# A nanobody against NusG, one replacement or pair at a time

Target, the transcription termination/antitermination protein NusG from Eubacteriales: MAEQANWYVVHTYSGYENKVAQDLMTMVENRRLQDLICDVKVPTETVIEEVLDKTGNKTGEKEVQRKLYPGYVFVKMVMNDNTWYIVRNTRGCTGFVGPESKPEPLTEAEVAKMGVETTAELQVDYKVGDTVEITAGPMEGSVGTVEEIDIPARKVRVKITMFGRELPAELELHQVKLF

Starting nanobody (VHH): QVQLVESGGGLVQPGGSLRLSCVASGFPSFMFFLIEMGWFRQAPGKEREGLSRISGGSSGSTSYSDSVKGRFTISRDNAKNTVYLQMNSLKPEDTAVYYCARILGPAYSDSEYDYWGQGTQVTVSS

The two are predicted to dock like this:
Amino acid sequence: MAEQANWYVVHTYSGYENKVAQDLMTMVENRRLQDLICDVKVPTETVIEEVLDKTGNKTGEKEVQRKLYPGYVFVKMVMNDNTWYIVRNTRGCTGFVGPESKPEPLTEAEVAKMGVETTAELQVDYKVGDTVEITAGPMEGSVGTVEEIDIPARKVRVKITMFGRELPAELELHQVKLF
Amino acid sequence: QVQLVESGGGLVQPGGSLRLSCVASGFPSFMFFLIEMGWFRQAPGKEREGLSRISGGSSGSTSYSDSVKGRFTISRDNAKNTVYLQMNSLKPEDTAVYYCARILGPAYSDSEYDYWGQGTQVTVSS
């Protein structure tokens, strides 16, 4: 009867996001809590900034990582009194996002929208038994039936018919679309 | 720049209703989902008073001061970056300038709130 890990949002002082994330990860390693506190994320985006000389004239551009959610850290964890205490008492943490500061897990839709997990890359719009079209590779344009989907391996097996024969084709998830 | 803009105030008779809106701009769309928001008011010659707050997250849990509990309802529309205050059974003592703010912590100190607009005037009189 293992409790499920969910994504939670932790508020931090501005500028403490990476420190909270690193200190929490260190605590998890030291206490061997990886089964309970599974992931910690500070989502970022790449932004192009101008490089200026001392007089304010543009001399170039550089890529800079900018935090998507300043003041927030995302934690995938099994929620109980012990894990709550560990996270809440991490230096720079001011509390969990949720009703009356009680932790509220993100839904699957919210996890996808927040970009804290790569479920969008693993999400497919087809299922076993669907008719699909192959969109890349030597069998591009062929139509077949989905026989098996392996999300962890990012593979899908499709049965296609060529010249009166049924052939299995193993493809990447993104190389197949609903017909 | 982040901005909070209040609207919906006006003159109303005692017992009437108004709905205030607070539109937040300058946030990435998903940032608004995470923040806690509140409504405040300030009558002439009085200290600013906290009225209601609504948590970040999907449940959007709410709380109210005793002076408005049962008459006012806070809500939010995260798709529109907007917080609302539905005010019913208005009384002359509700006359004030109403403000929305992002709540940063449990206390009502200035360091825990951001106020970005001019507020919206609500006047309750015969």
């Amino acid at each position: 009867m293992a409790e499920q890990a969910n994504w939670y949002v932790v508020h931090t002082y501005s500028g403490y996001e990476n420190k909270v994330a690193q200190d929490l990860m260190t605590m998890v390693e030291n206490r061997r809590l990886q089964d309970l506190i599974c992931d910690v994320k500070v989502p970022t985006e790449t932004v192009i900034e101008e490089v200026l000389d001392k007089t304010g004239n543009k001399t170039g551009e550089k890529e800079v990582q900018r935090k998507l959610y300043p003041g927030y850290v995302f934690v995938k964890m099994v929620m109980n009194d012990n894990t709550w205490y560990i996270v809440r008492n991490t230096r720079g943490c001011t509390g969990f996002v949720g009703p009356e500061s009680k932790p509220e897990p993100l839904t699957e839709a919210e996890v996808a929208k927040m970009g804290v997990e790569t479920t969008a890359e693993l999400q497919v719009d087809y299922k076993v038994g669907d008719t699909v079209e192959i969109t890349a590779g030597p069998m591009e344009g062929s139509v077949g039936t989905v026989e098996e989907i392996d999300i962890p391996a990012r593979k899908v097996r499709v049965k296609i018919t060529m010249f009166g024969r049924e052939l299995p084709a193993e493809l990447e998830l993104h190389q197949v679309k609903l017909f | 720049q982040v901005q909070l803009v209040e609207s919906g105030g006006g003159l109303v008779q005692p017992g009437g209703s108004l709905r205030l809106s607070c539109v937040a701009s300058g946030f990435p769309s998903f940032m608004f989902f995470l923040i806690e928001m509140g409504w405040f008011r300030q009558a002439p010659g009085k200290e600013r008073e906290g009225l209601s707050r609504i948590s970040g997250g999907s449940s959007g849990s709410t709380s109210y001061s005793d002076s408005v509990k049962g008459r006012f309802t806070i809500s939010r529309d995260n798709a529109k970056n907007t917080v609302y205050l539905q005010m019913n059974s208005l009384k002359p003592e509700d006359t004030a300038v109403y403000y929305c703010a992002r709540i940063l912590g449990p206390a009502y100190s200035d360091s825990e709130y951001d106020y970005w607009g001019q507020g919206t005037q609500v006047t309750v009189s015969s």

Residues are numbered sequentially along each chain, without an antibody numbering scheme. All structures and outcomes here are computed predictions, and real binding may differ.

The starting site combines the target's strand residues Val9 and Tyr72, its loop residues Tyr69, Pro70 and Leu106, and its helical residues Glu110, Lys113 and Met114. The binder covers this patch with Phe30, Met31, Phe33 and Leu34 of CDR1. In CDR2, its Ser58 and Ser59 hydrogen-bond to the target's loop residue Glu104. Each trial is compared with the incumbent, the best design so far.

## CDR1 around the target's Tyr69 and Tyr72

Trial 1 makes p.Ile35Met in CDR1, and predicted affinity increases. Both side chains only graze the target's Tyr72, so direct contact does not explain the gain. Elsewhere, binder Leu34 trades target Tyr69 for Phe74, binder Ser59 reaches target Pro99, and binder Phe33 leaves target Leu106. Flexible, unbranched methionine may let the loops settle differently. This design becomes the incumbent.

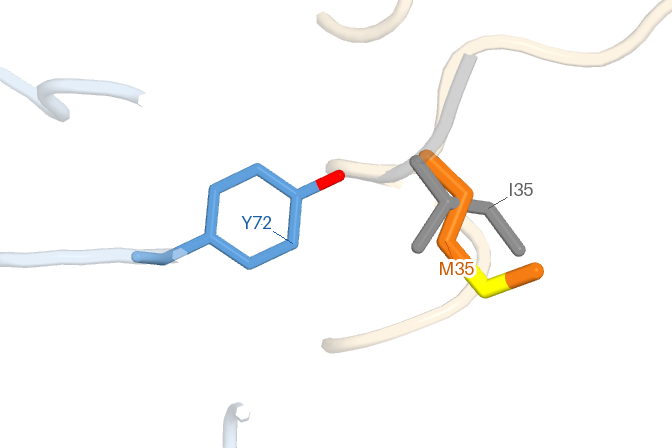
The p.Ile35Met replacement beside target Tyr72, with the old side chain in gray, the new one in orange and the target in blue. These views use one predicted model apiece and draw its polar contacts as dashes; the text goes by what most predictions agree on, which may be fewer bonds.

Trial 2 pairs p.Pro28Arg with p.Phe30Leu in CDR1, leaving predicted affinity about level. Where proline rests on target Tyr69, arginine lies against target Leu68 and forms a salt bridge with Glu45, but also approaches the target's positive Arg66. Leu30 keeps the target's Tyr69, Lys113 and Met114 while losing Phe74, Leu106 and Glu110, and the binder moves. Gains and costs may cancel, and neither replacement is kept.

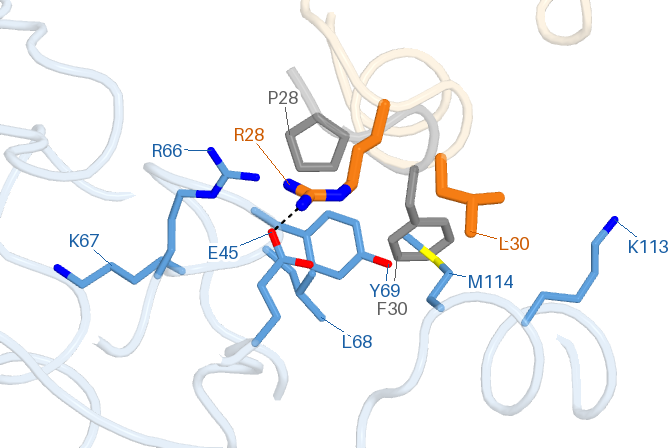
The p.Pro28Arg and p.Phe30Leu replacements with target Glu45, Arg66, Leu68, Tyr69, Lys113 and Met114.

With p.Leu34Val in trial 3, predicted affinity decreases. Leucine touches the target's Val9, Tyr72 and Phe74. Valine retains the first two and adds a backbone hydrogen bond to Tyr72, but appears too short to reach Phe74 and fill this hydrophobic patch. Leu34 stays.

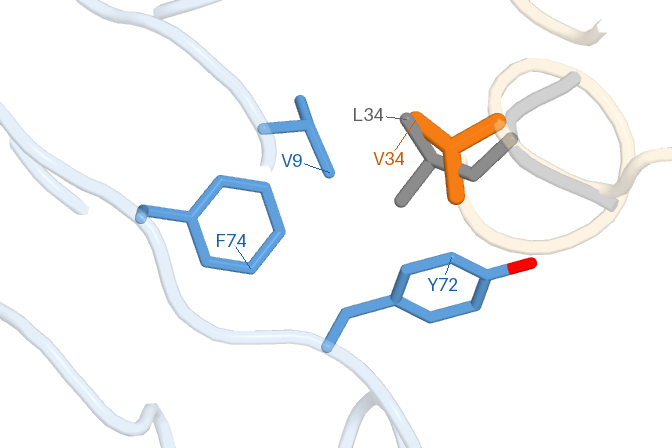
The p.Leu34Val replacement among target Val9, Tyr72 and Phe74.

## CDR2 and CDR3 at the polar edges

Trial 4 combines p.Ser58His in CDR2 with p.Pro106Asp in CDR3, and predicted affinity increases. His58 preserves the backbone hydrogen bond to target Glu104 and adds a hydrogen bond to target Glu110. Proline has no lasting contact, whereas Asp106 forms a salt bridge with Arg88 on a target helix. Both new side chains suit their charged partners, though this trial cannot divide the credit. Both are carried forward.

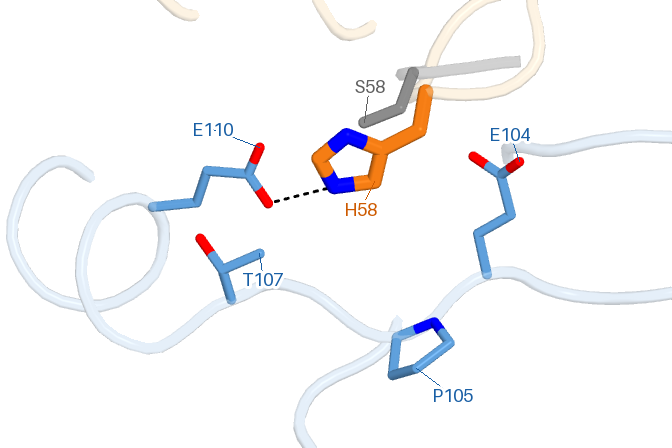
The p.Ser58His replacement near target Glu104, Pro105, Thr107 and Glu110.

In trial 5, p.His58Ser and p.Gly105Pro together decrease predicted affinity. Serine exchanges the bond to target Glu110 for another to Glu104. Gly105 only brushes target Thr94, while proline leans on target His11, and the neighbouring binder Leu104 loses its backbone hydrogen bonds to both. Proline's rigid ring may constrain CDR3 unfavorably, but its effect is not isolated. The incumbent stands.

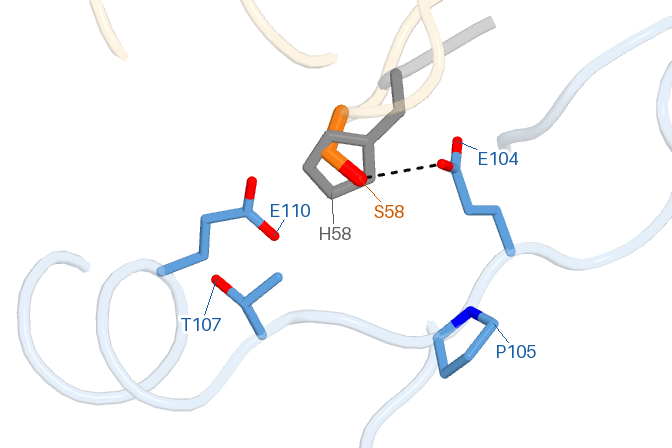
The p.His58Ser replacement near target Glu104, Pro105, Thr107 and Glu110.

## CDR1 between the target's strands and helix

Trial 6 introduces p.Gly26Trp and p.Leu34Tyr, and predicted affinity decreases sharply. In the incumbent, Gly26 makes no consistent contact, while Leu34 sits against the target's Val9, Tyr72 and Phe74. The variant cannot be placed reliably, so its contacts are unknown. A bulky tyrosine with a polar hydroxyl may not fit that patch, although tryptophan could also contribute. Both are discarded.

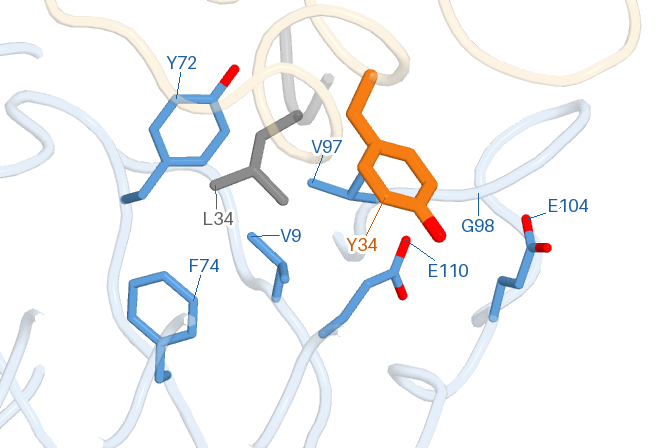
The p.Leu34Tyr replacement with target residues including Val9, Tyr72 and Phe74.

Trial 7, p.Phe30Leu with p.Met35Phe, brings a large decrease in predicted affinity. Leu30 retains much of phenylalanine's packing but exchanges target Leu106 for Met114 and loses a backbone hydrogen bond to target Glu117. Met35 rests against target Tyr72 in this incumbent, whereas Phe35 hardly meets it. The binder shifts and loses contacts with the target's Pro70 and Pro99. Since Leu30 is tolerated in trial 2, the rigid ring at position 35 is the likelier cause. Neither is retained.

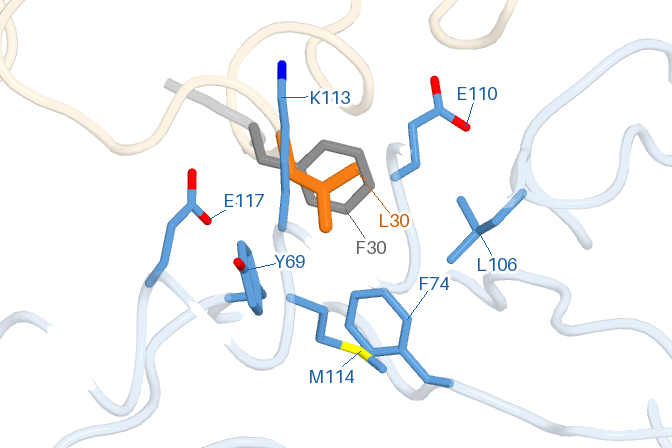
The p.Phe30Leu replacement with target Tyr69, Phe74, Leu106, Glu110, Met114 and Glu117.

For p.Gly26Tyr and p.Ser29Asn in trial 8, predicted affinity decreases. Position 26 has no stable partner before or after. Asn29 touches target Lys113 but lacks serine's backbone hydrogen bond to target Glu117. Binder Pro28 also leaves target Tyr69, and binder Leu104 loses its bonds to target His11 and Thr94. These scattered losses may outweigh the new contact, and the incumbent is unchanged.

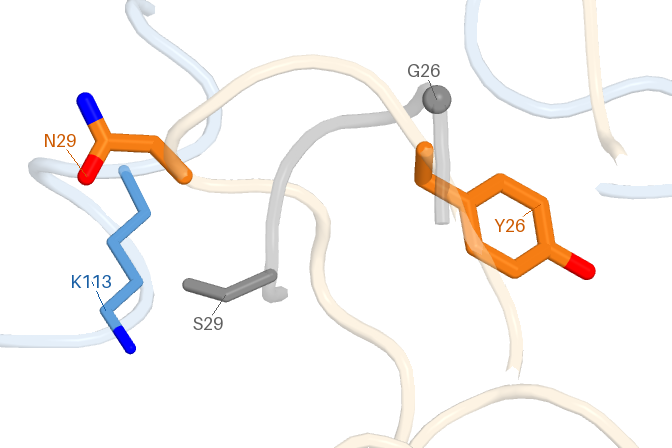
The p.Ser29Asn and p.Gly26Tyr replacements with target Lys113.

Trial 9 tests p.Phe30Ala with p.His58Ser, and predicted affinity holds roughly steady. Alanine gives up the ring's packing against target Tyr69, Phe74, Leu106 and Glu110, merely skimming Tyr69 and Met114. Ser58 again bonds to target Glu104 in place of Glu110, while binder Asp106 gains a backbone-to-backbone hydrogen bond with target Thr94. Neither Phe30 nor His58 seems essential, though the new bond may mask a cost. The incumbent keeps both.

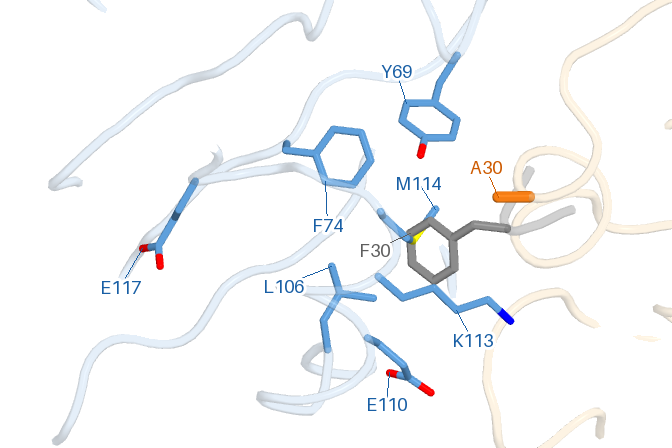
The p.Phe30Ala replacement with target Tyr69, Phe74, Leu106, Glu110 and Met114.

Trial 10 joins p.Leu34Tyr to p.Met35Ile, and predicted affinity decreases steeply. Both original residues lie against target Tyr72, and the variant yields no trustworthy arrangement to compare. The starting design accommodates Ile35, and tyrosine is shared with trial 6, so crowding at position 34 is a plausible cause. The pair is dropped.

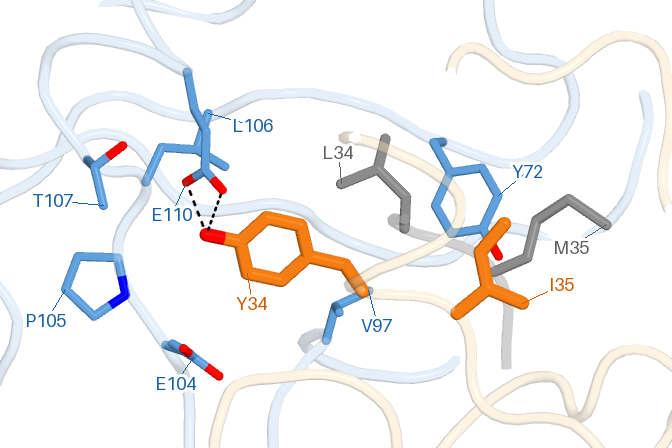
The p.Leu34Tyr and p.Met35Ile replacements with target Tyr72, Val97, Glu104, Leu106 and Glu110.

## The CDRs along the target's loops and helices

In trial 11, p.Ser59Thr in CDR2 and p.Arg102Glu in CDR3 leave predicted affinity essentially unchanged. Threonine keeps a hydroxyl and reproduces serine's contacts with target Pro99 and Glu104. Arg102 lies against target Tyr72 and hydrogen-bonds to the backbone of target Pro70, while glutamate hydrogen-bonds to Tyr72 instead. One polar contact may stand in for another, and the incumbent remains.

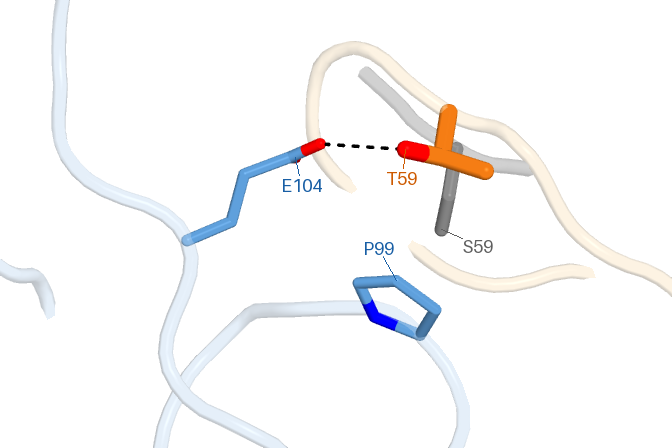
The p.Ser59Thr replacement beside target Pro99 and Glu104.

Trial 12 applies p.Gly26Glu in CDR1 and p.Gly56Tyr in CDR2, with a large decrease in predicted affinity. Position 26 still finds no steady partner. Tyr56 presses against target Val97, Gly98 and Glu104, which glycine scarcely reaches, but the binder is displaced and its Met31 loses target Pro70 and Tyr72. The ring may act as a wedge, adding local contact at the expense of the overall fit. Neither replacement survives.

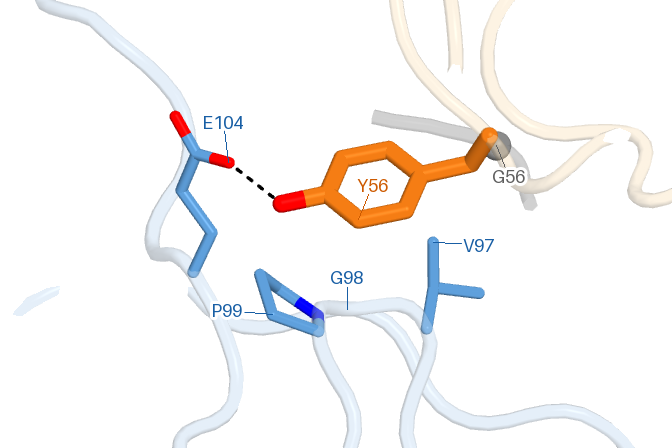
The p.Gly56Tyr replacement beside target Val97, Gly98, Pro99 and Glu104.

With p.Arg102Trp and p.Asp106His in trial 13, predicted affinity decreases greatly. Tryptophan both touches and hydrogen-bonds to target Tyr72, but loses arginine's bond to the target's Pro70 backbone. His106 gives up the salt bridge with target Arg88 and only grazes Thr94 and Glu100. The missing charge pair is a likely contributor, with tryptophan's bulk another possibility. The incumbent is retained.

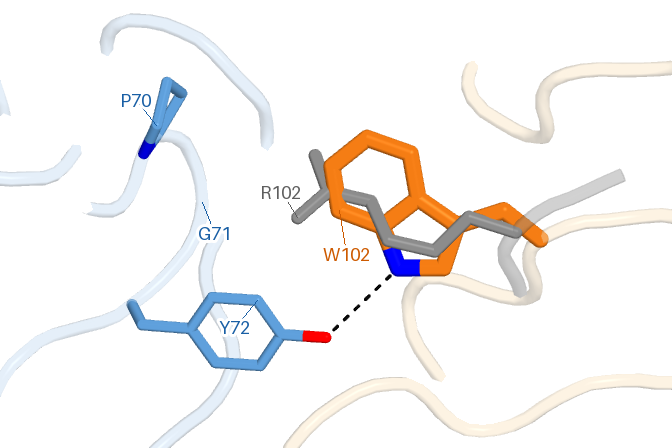
The p.Arg102Trp replacement beside target Pro70, Gly71 and Tyr72.

Trial 14 makes p.Phe30Glu in CDR1 and p.Tyr108Thr in CDR3, and predicted affinity increases. Glu30 leaves phenylalanine's largely hydrophobic contacts to lie along target Lys113 and Met114. Its charge may suit the lysine, although no salt bridge appears. Thr108 hydrogen-bonds to target Arg88, where tyrosine has no persistent contact, and binder Asp106 gains a backbone bond with target Thr94. A fuller polar network in CDR3 could explain the gain, but neither replacement is tested alone. Both enter the incumbent.

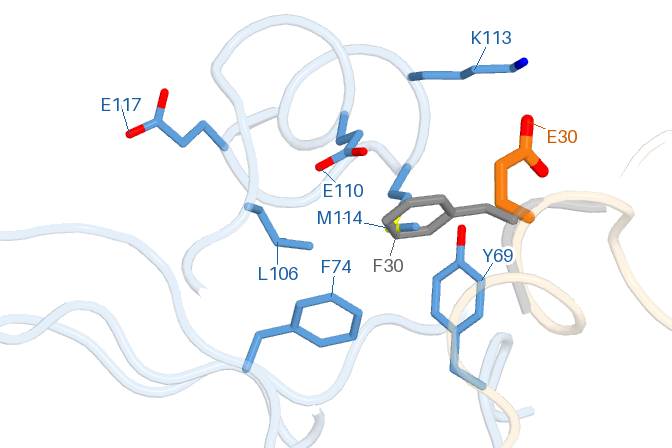
The p.Phe30Glu replacement with target Tyr69, Phe74, Leu106, Glu110, Lys113 and Met114.

Trial 15 alters CDR3 with p.Leu104Thr and p.Asp106Asn, and predicted affinity decreases. Threonine trades leucine's contact with target Tyr72 for packing against His11 and a backbone bond to Thr94. Asparagine resembles aspartate in shape but is neutral, and it loses both the salt bridge to target Arg88 and the backbone bond to Thr94. Together with trial 13, this suggests that the charge matters, though binder Met35 also loses target Tyr72 here. Both replacements are set aside.

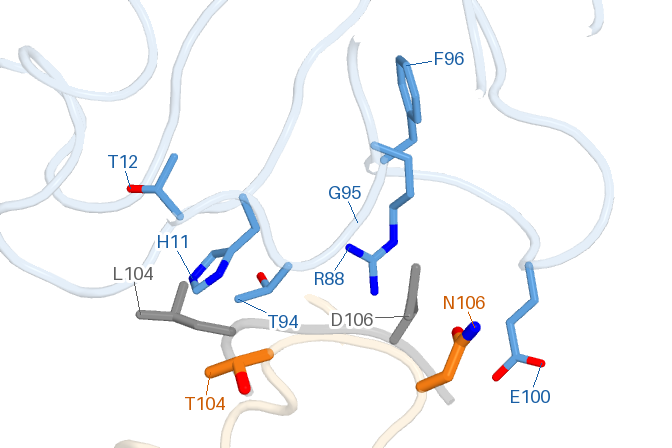
The p.Leu104Thr and p.Asp106Asn replacements with target His11, Arg88, Thr94 and Glu100.

## CDR1 and CDR2 near the target's Tyr72 and Val97

Trial 16, p.Glu36Pro in CDR1, sharply decreases predicted affinity. Glutamate only skims target His11 and Tyr72, and proline makes fuller contact with His11. However, binder Phe33 loses target Met114, binder Arg102 loses target Tyr72, and binder Asp106 loses its backbone bond to target Thr94. Proline restricts the backbone and lacks an amide hydrogen, so it may disturb the support for both CDR1 and CDR3. Glu36 stays.

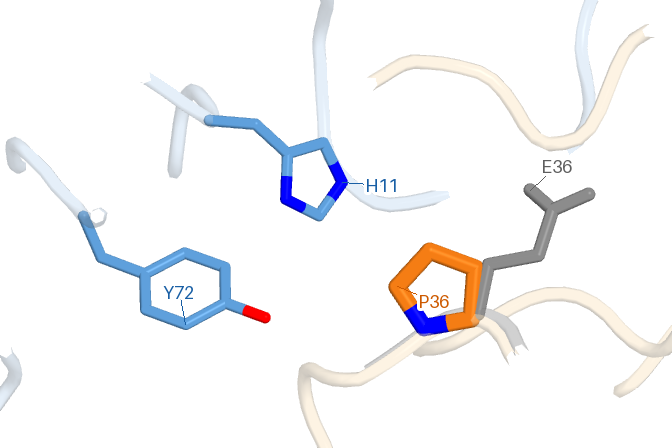
The p.Glu36Pro replacement near target His11 and Tyr72.

In trial 17, p.Leu34Thr produces a large decrease in predicted affinity. Leucine in this incumbent nestles against target Val9, Tyr72 and Met114, whereas threonine offers only a backbone hydrogen bond to Tyr72. The binder's Met35 and Arg102 also lose their packing on that tyrosine. A short, polar side chain appears poorly matched to this nonpolar surface, and Leu34 is kept.

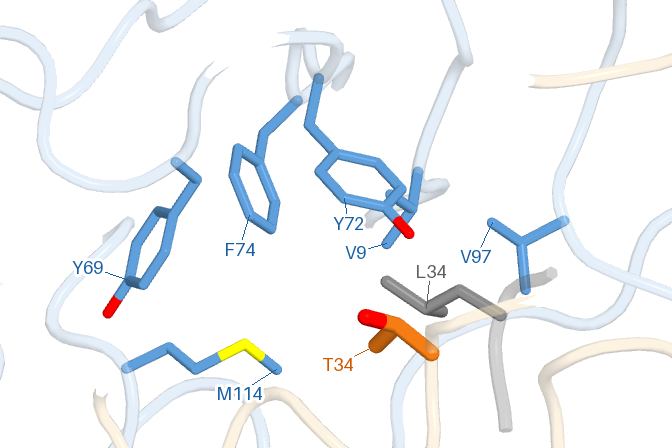
The p.Leu34Thr replacement among target Val9, Tyr72, Phe74 and Met114.

Trial 18 places p.Gly57His in CDR2, and predicted affinity decreases. Glycine lightly touches target Val97 and Glu104. Histidine packs against both and against target Leu106, and hydrogen-bonds to Glu104, while binder Ser59 loses a hydrogen bond to that same glutamate. The contacts alone do not explain the decline, but the loop may depend on glycine's flexibility. The replacement is not adopted.

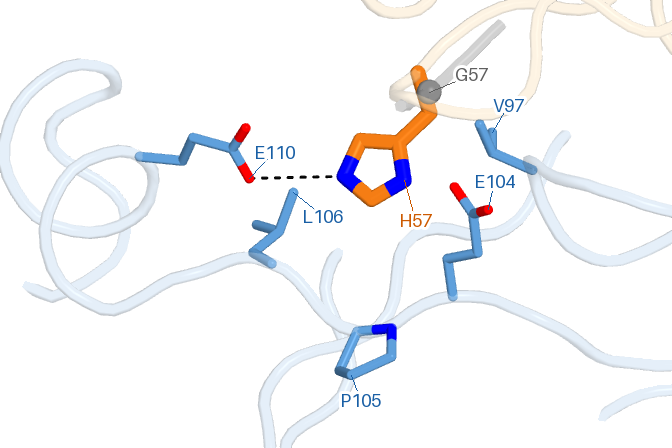
The p.Gly57His replacement with target Val97, Glu104, Pro105, Leu106 and Glu110.

## The whole interface

The best design overall comes from trial 14 and carries p.Phe30Glu, p.Ile35Met, p.Ser58His, p.Pro106Asp and p.Tyr108Thr. Its predicted affinity is far above that of the start, and its interface is modelled with confidence.

Final nanobody: QVQLVESGGGLVQPGGSLRLSCVASGFPSEMFFLMEMGWFRQAPGKEREGLSRISGGHSGSTSYSDSVKGRFTISRDNAKNTVYLQMNSLKPEDTAVYYCARILGDATSDSEYDYWGQGTQVTVSS

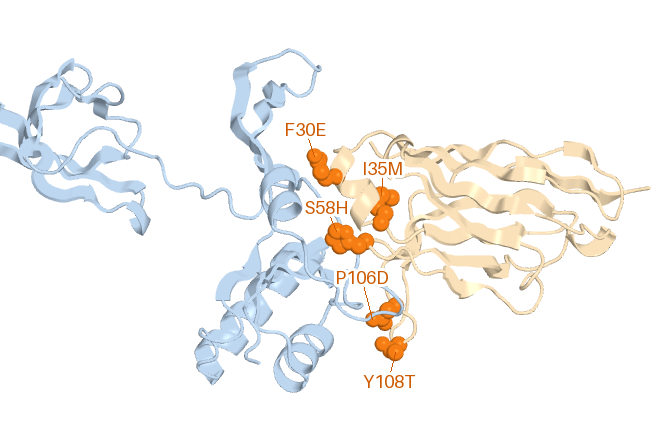
The final complex, with the target in pale blue, the binder in pale orange and the side chains that differ from the start as orange spheres.

The predictions favor a hydrophobic centre around the target's Tyr72, supplied by the binder's Met31, Leu34, Met35 and Leu104. Binder position 34 prefers leucine to the shorter valine or threonine, and position 35 does best with flexible methionine. Position 30 is more permissive and needs no aromatic ring.

Around that centre, the predictions favor matched polar partners: an acidic residue at binder position 106 and a small hydroxyl side chain at 108 facing the target's Arg88, with hydrogen-bonding residues at binder positions 58 and 59 facing its Glu104 and Glu110. They disfavor proline at binder position 36 and histidine at 57. On the weaker evidence of paired replacements, they also disfavor aromatic rings at binder positions 34, 35 and 56, proline at 105, and loss of the negative charge at 106.